Client: The target is an HNH domain-containing protein, possibly just one domain of it. Which part of it matters here?

Target sequence: MKLQEWRPSMHKQTKACDISSRVKNAVWERDGHACIICGSHEAMPNAHYIPRSHGGLGVEENIVTLCVNCHNAYDNSHLRSWYRKKIHDYLQSQYPSWDEDKLIYQKYHF

Starting binder: SEQEEFAREMREALREEYEEAKRRGATLSEIAAFAIRIAKEYHDFVSKEQFDRIMDEFFEAVRENQ

Here is the predicted structure of the unmutated complex.
């Protein structure tokens, strides 16, 4: 039985979820060089909407610019739901055909 | 109700801190920091709908003043 052919390696998922320089630059320009929540220019275009730990892809439809404070608050379980809603609505506003279900790495691609 | 009283308290705390922040020329990063601190304090005392509405209103006001 060849189980290796039916499961992608962890390395392939890591690469799919990593954010390339091209995507970081696209996200930075899309977001106006600022945190999409508070507007601070002291921000980074590296926040996954769907987390890496859940297979969130490193594509611009899944990445936003957040300052360190907003990024940390999104990672917090207490405030996460409000941040998740704000980021969701923002990404949906930027892409007419935005589909959350397409932003997750699929282990069993064909 | 008690939830409505806490919601009023949360709004007032955010308003007071924001007015002080404007007087001292606080950065947007500092504004986000106190907003998160206040939000954590009140999260468990207000409904989800009240919390979301208060946070939406606050950050919308912050962005409109930029």
């Amino acid at each position: 039985m060849k189980l290796q052919e039916w499961r992608p390696s962890m390395h392939k998922q890591t690469k799919a979820c990593d954010i390339s320089s091209r995507v970081k630059n696209a996200v930075w320009e899309r977001d106006g060089h600022a945190c999409i929540i508070c507007g601070s220019h002291e921000a980074m275009p590296n926040a996954h909407y769907i987390p890496r730990s859940h297979g969130g892809l490193g594509v611009e439809e899944n990445i936003v610019t957040l300052c360190v404070n907003c990024h940390n608050a999104y990672d917090n379980s207490h405030l996460r739901s409000w941040y998740r809603k704000k980021i969701h609505d923002y990404l949906q506003s930027q892409y007419p055909s935005w589909d959350e279900d397409k932003l997750i790495y699929q282990k069993y691609h064909f | 109700s008690e939830q409505e009283e806490f919601a009023r308290e949360m709004r007032e705390a955010l308003r007071e801190e924001y007015e002080e922040a404007k007087r001292r020329g606080a950065t947007l990063s500092e504004i986000a920091a106190f907003a998160i601190r206040i939000a954590k304090e009140y999260h468990d005392f207000v409904s989800k709908e009240q919390f979301d509405r208060i946070m939406d209103e606050f950050f919308e006001a912050v962005r409109e003043n930029q």

Consultant: The site combines target loops, around Ile36 to Glu42 and at Cys67, Ser77 and His78, with helical residues including Asn69, Ala73, Leu79, Trp82 and Lys86. All structures and binding outcomes here come from a prediction model, not from measurement. The starting binder, which the model cannot place reliably, is our first template, the best design so far on which each round builds.

Client: What does Lys40Arg/Asp56Tyr do to the binder?

Consultant: The pair is predicted to be damaging. It keeps a positive charge in helix 2 and trades an acid for an aromatic ring in helix 3. Neither version docks convincingly, so contacts cannot explain the difference.

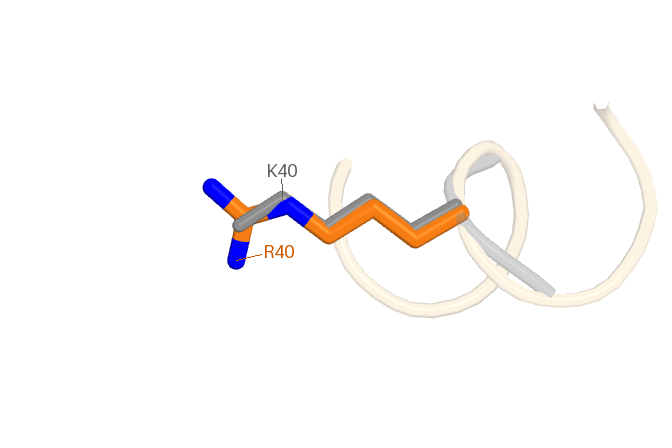
Lys40Arg, with the old binder overlaid on the new pose, old side chain gray and new orange; target residues, blue in these close-ups, are too distant to appear. Throughout, dashed lines are the polar contacts of just the one model drawn; the discussion ignores those that don't recur across predictions.

Client: And Leu28Ala/Ser29Thr, both in helix 2?

Consultant: The modelled interface improves, and this becomes the template. A defined pose emerges, with Ala28 against target Cys38 and Ser40. Thr29 hydrogen-bonds to target Ser40 and Glu42, and makes a backbone hydrogen bond to target Asn69. A small side chain beside a branched hydroxyl may let the helix approach closely, though neither edit can take the credit alone.

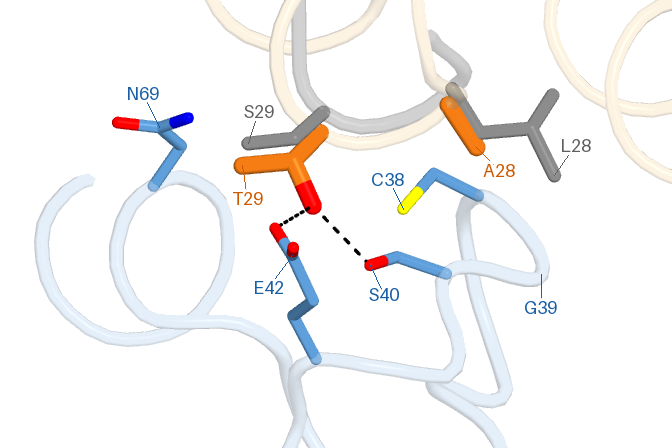
Leu28Ala/Ser29Thr with target Cys38, Gly39, Ser40, Glu42 and Asn69.

Client: What about Ala28Ile?

Consultant: It gives a poorer predicted binder. Isoleucine keeps alanine's partners and adds target Gly39, but binder Ile36, Val62 and Arg63 lose their packing against target Leu79, Cys38 and Ile37, respectively. The extra bulk probably props the binder away from the surface, so Ala28 stays.

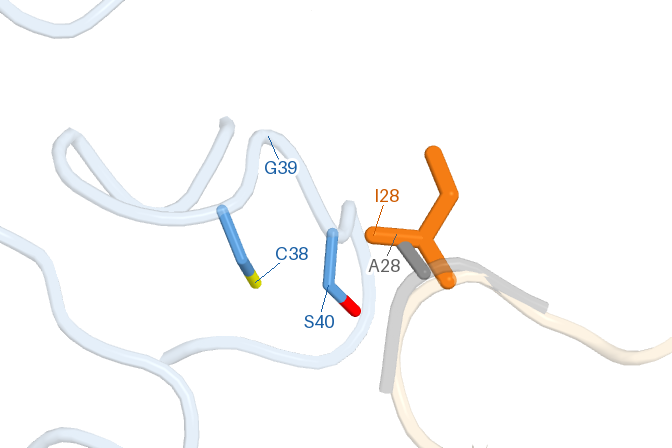
Ala28Ile beside target Cys38, Gly39 and Ser40.

Client: How does Ala39Leu/Lys48Ala fare?

Consultant: By the model, it is far less likely to bind. In the template, Ala39 in helix 2 rests against target Leu79, while Lys48 in helix 3 only grazes target Ser81. The variant has no dependable pose. Leucine may crowd a spot that fits a methyl group, although losing the lysine could also matter.

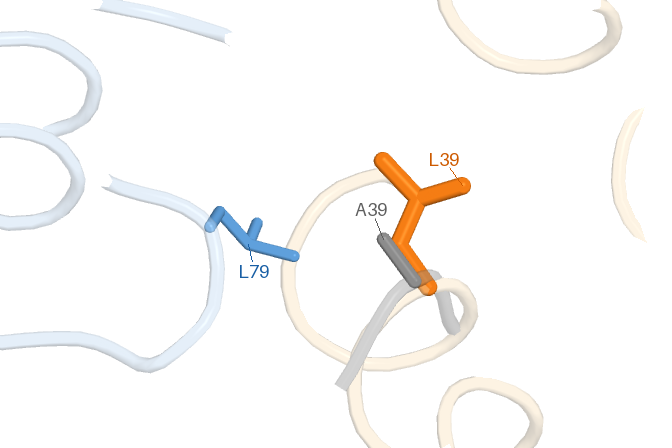
Ala39Leu next to target Leu79.

Client: What happens with Lys40Glu/Asp56Phe?

Consultant: The modelled interface deteriorates sharply, and no clear placement survives. Lys40 lies against target His78 and Leu79 in the template. Asp56 accepts a hydrogen bond from target Trp82 and forms a salt bridge with target Lys86. Phenylalanine can do neither, but this round cannot separate that loss from the charge reversal at position 40.

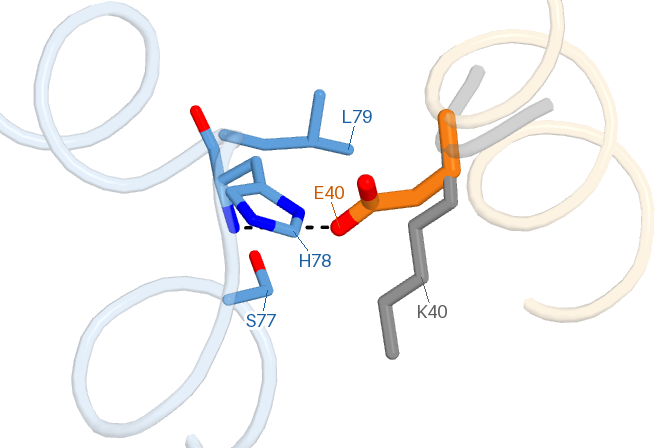
Lys40Glu near target Ser77, His78 and Leu79.

Client: And Ile36Arg/Asp52Asn?

Consultant: That is expected to hurt. The template's Ile36, in helix 2, nestles among target Asn69, Ala73 and Leu79, and Asp52, in helix 3, leans on target Trp82. With both replaced, the pose becomes uncertain. Putting a long, charged side chain into a largely nonpolar patch is a plausible cause, though the lost acid may contribute.

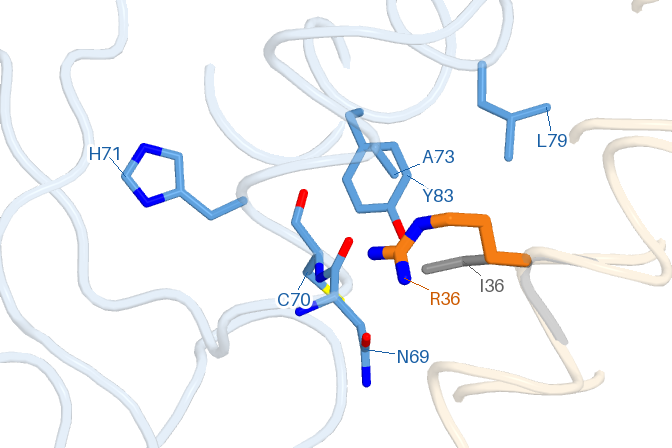
Ile36Arg overlaid on the earlier design's pose, with target Asn69, Cys70, His71, Ala73, Leu79 and Tyr83.

Client: What does Lys40Glu do by itself?

Consultant: It is predicted to be advantageous, and joins the template. Glu40 keeps the contact with target Leu79 but drops the one with His78, and binder His43 loses touch with target Leu79. Those contacts don't explain the gain, though an acid may suit the nearby histidine better than lysine does. The result also points to Asp56Phe as the harmful half of the earlier pair.

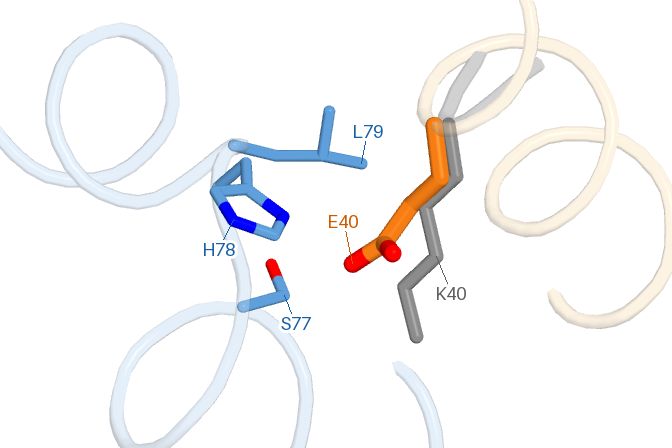
Lys40Glu as a single edit, with target Ser77, His78 and Leu79.

Client: What comes of Thr29Lys/Ile36Tyr?

Consultant: It is a much poorer predicted binder, which the model cannot seat with any certainty. Lysine removes the short hydroxyl side chain that bonds to target Ser40 and Glu42. Tyrosine puts a broad ring where isoleucine fits against target Asn69, Ala73 and Leu79. Either could dislodge helix 2.

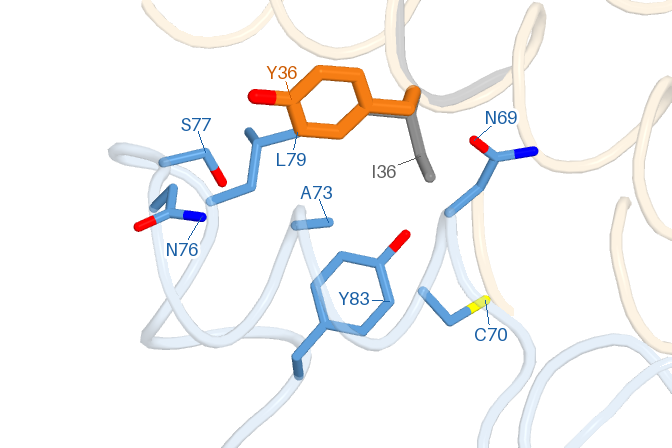
Ile36Tyr among target Asn69, Cys70, Ala73, Asn76, Ser77, Leu79 and Tyr83.

Client: How about Ala33Thr/Arg63Gln?

Consultant: Together they are predicted to be highly damaging. In helix 2, Thr33 gains a hydrogen bond to target Asn69, which alanine only brushes. In helix 3, Gln63 retains arginine's hydrogen bond to the backbone of target Ile37, but not its packing against Ile37 and Cys38. Binder Thr29 also loses its bond to target Glu42, and binder Phe59 its contact with target Ile37. The new hydrogen bond apparently cannot make up for these losses.

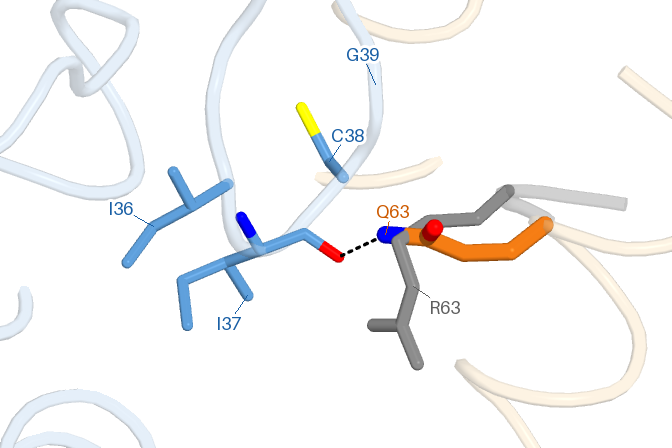
Arg63Gln with target Ile36, Ile37, Cys38 and Gly39.

Client: What is the effect of Phe59Ile?

Consultant: It is expected to hurt badly. From helix 3, the phenylalanine ring spans target Ile37, Cys38 and Trp82, whereas isoleucine reaches only Trp82. Binder Arg63 gains a hydrogen bond to the backbone of target Cys35 but stops packing against Ile37 and Cys38, and binder Thr29 lets go of target Glu42. Being hydrophobic seems insufficient here: the ring's reach probably holds the neighboring contacts in place.

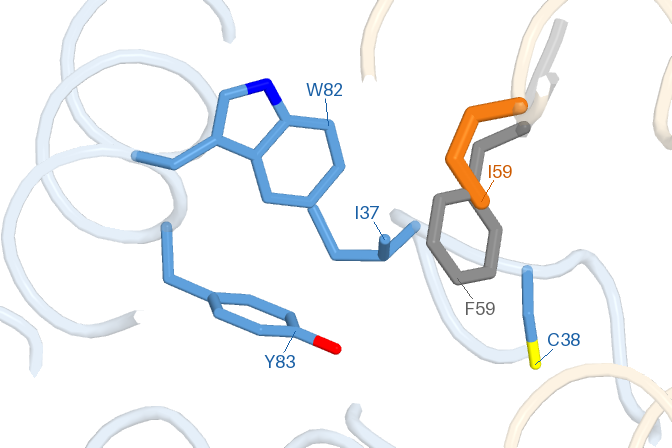
Phe59Ile with target Ile37, Cys38, Trp82 and Tyr83.

Client: And Ala39Gly/His43Lys, in helix 2?

Consultant: The modelled interface deteriorates. Without alanine's methyl group, position 39 hardly reaches target Leu79, while Lys43 lies against target His78 as histidine does. Binder Ile36 and Phe51 gain contacts with target Tyr83 and Trp82, respectively, to no net benefit. Thinner packing at Leu79 may be responsible, but the added positive charge is also a candidate.

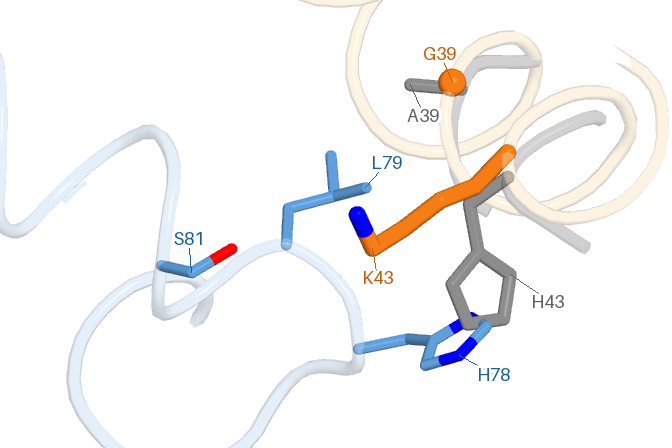
Ala39Gly/His43Lys near target His78, Leu79 and Ser81.

Client: Where does Glu40Thr leave us?

Consultant: With a design less likely to bind, by the model. Threonine only skims target Leu79, where glutamate makes firm contact, although binder His43 gains a hydrogen bond to the backbone of target His78. Since the long but positive lysine also trails glutamate, both reach and negative charge may count here.

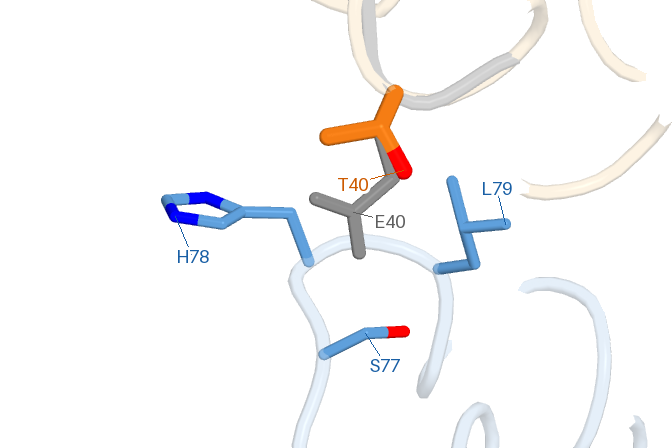
Glu40Thr beside target Ser77, His78 and Leu79.

Client: What about Arg63Gln alone?

Consultant: It is predicted to be damaging. Glutamine hydrogen-bonds to the backbone of target Ile36 as well as Ile37, and still lies against Ile37, but loses arginine's contact with target Cys38. Arginine's long side chain may therefore matter as packing surface. The setback is smaller than with Ala33Thr included, suggesting that the threonine adds harm of its own.

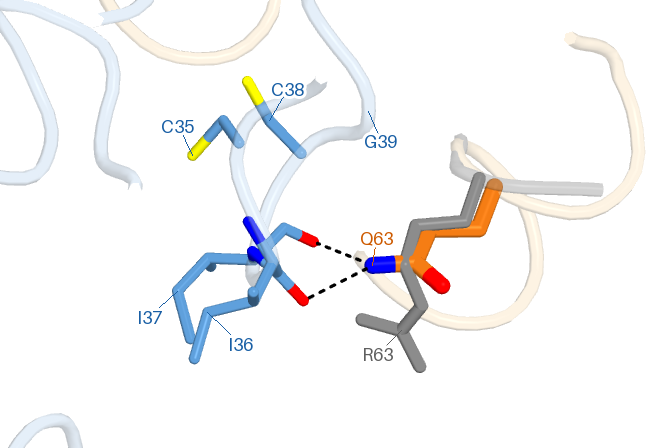
Arg63Gln as a single edit, with target Cys35, Ile36, Ile37, Cys38 and Gly39.

Client: And Gln66Tyr, at the binder's C-terminus?

Consultant: The result is a poorer predicted binder. Glutamine settles against target Gly39, which tyrosine scarcely meets. A flexible side chain may follow this loop more easily than a rigid ring.

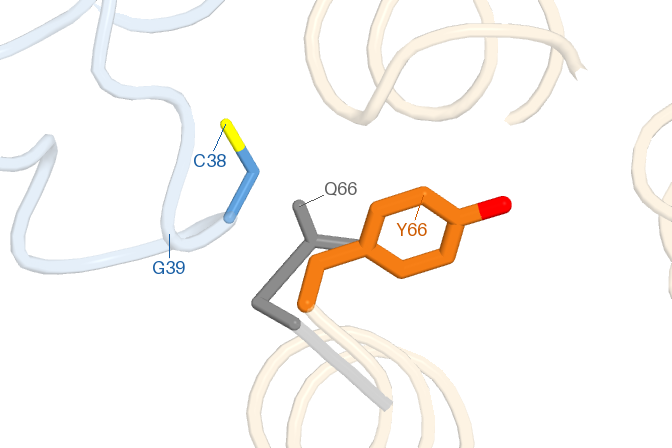
Gln66Tyr near target Cys38 and Gly39.

Client: How does Ala33Gly turn out?

Consultant: It is expected to help, and is carried forward. Like alanine, glycine makes only glancing contact with target Asn69, but binder Thr29 now also meets target Cys67. Glycine usually costs helix stability, yet here removing the methyl may let helix 2 sit closer. That fits the suspected harm from the larger threonine.

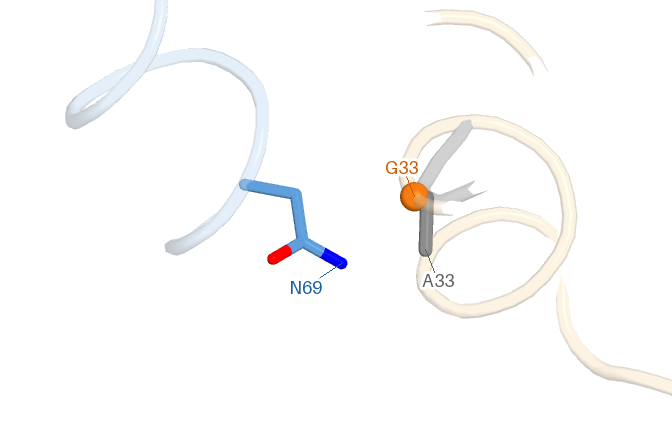
Ala33Gly next to target Asn69.

Client: What does Glu5Arg do?

Consultant: By the model, it makes binding more likely, so it enters the template. Neither residue at this helix 1 position has a lasting contact with the target, so contacts don't explain the gain. An effect on overall charge or on the binder's own fold is possible.

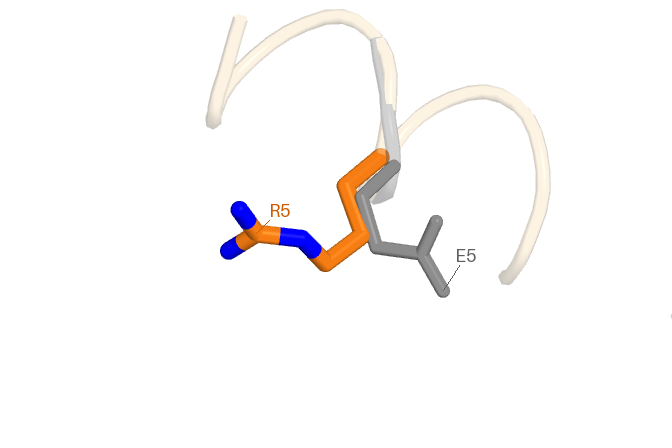
Glu5Arg, with no target residue near enough to be drawn.

Client: Which design comes out best overall?

Consultant: The one carrying Glu5Arg/Leu28Ala/Ser29Thr/Ala33Gly/Lys40Glu. It is a far better predicted binder than the start, with a confidently modelled interface. In it, Glu40 also hydrogen-bonds to both the side chain and the backbone of target His78.

Final binder: SEQERFAREMREALREEYEEAKRRGATATEIAGFAIRIAEEYHDFVSKEQFDRIMDEFFEAVRENQ

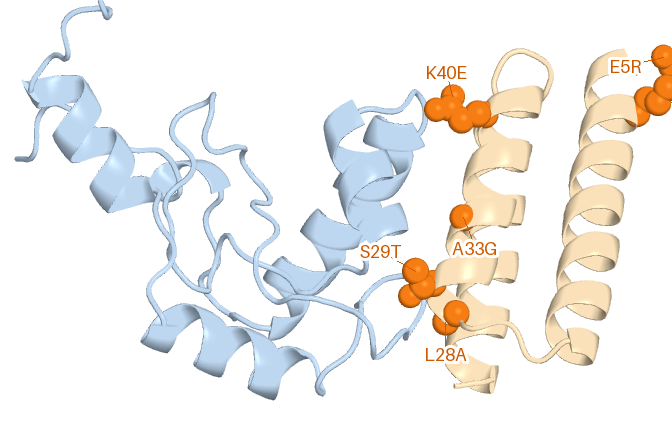
The whole final complex, with the target pale blue, the binder pale orange and side chains that differ from the start as orange spheres.

Client: So what does this target want from a binder?

Consultant: The predictions favor a close-fitting helix 2. That means small residues at binder positions 28 and 33, and Thr29 to hydrogen-bond with target Ser40, Glu42 and Asn69. Compact nonpolar Ile36 and Ala39 cover target Leu79, and Glu40 supplies a long acidic side chain beside target His78.

On helix 3, they favor aromatic Phe59 spanning target Ile37, Cys38 and Trp82, acidic Asp56 pairing with target Trp82 and Lys86, and long Arg63 along the Ile37 loop. Binder Phe51, Met55 and Val62 add nonpolar packing but are never varied, and the evidence for positions 29, 36, 39 and 56 comes only from paired edits. Gln66 and, away from the interface, Arg5 are also preferred.

The predictions argue against bulk at positions 28 and 33, a ring at 56 or 66, and shorter side chains at 40, 59 or 63. Above all, they discourage gaining one local contact at the cost of packing elsewhere.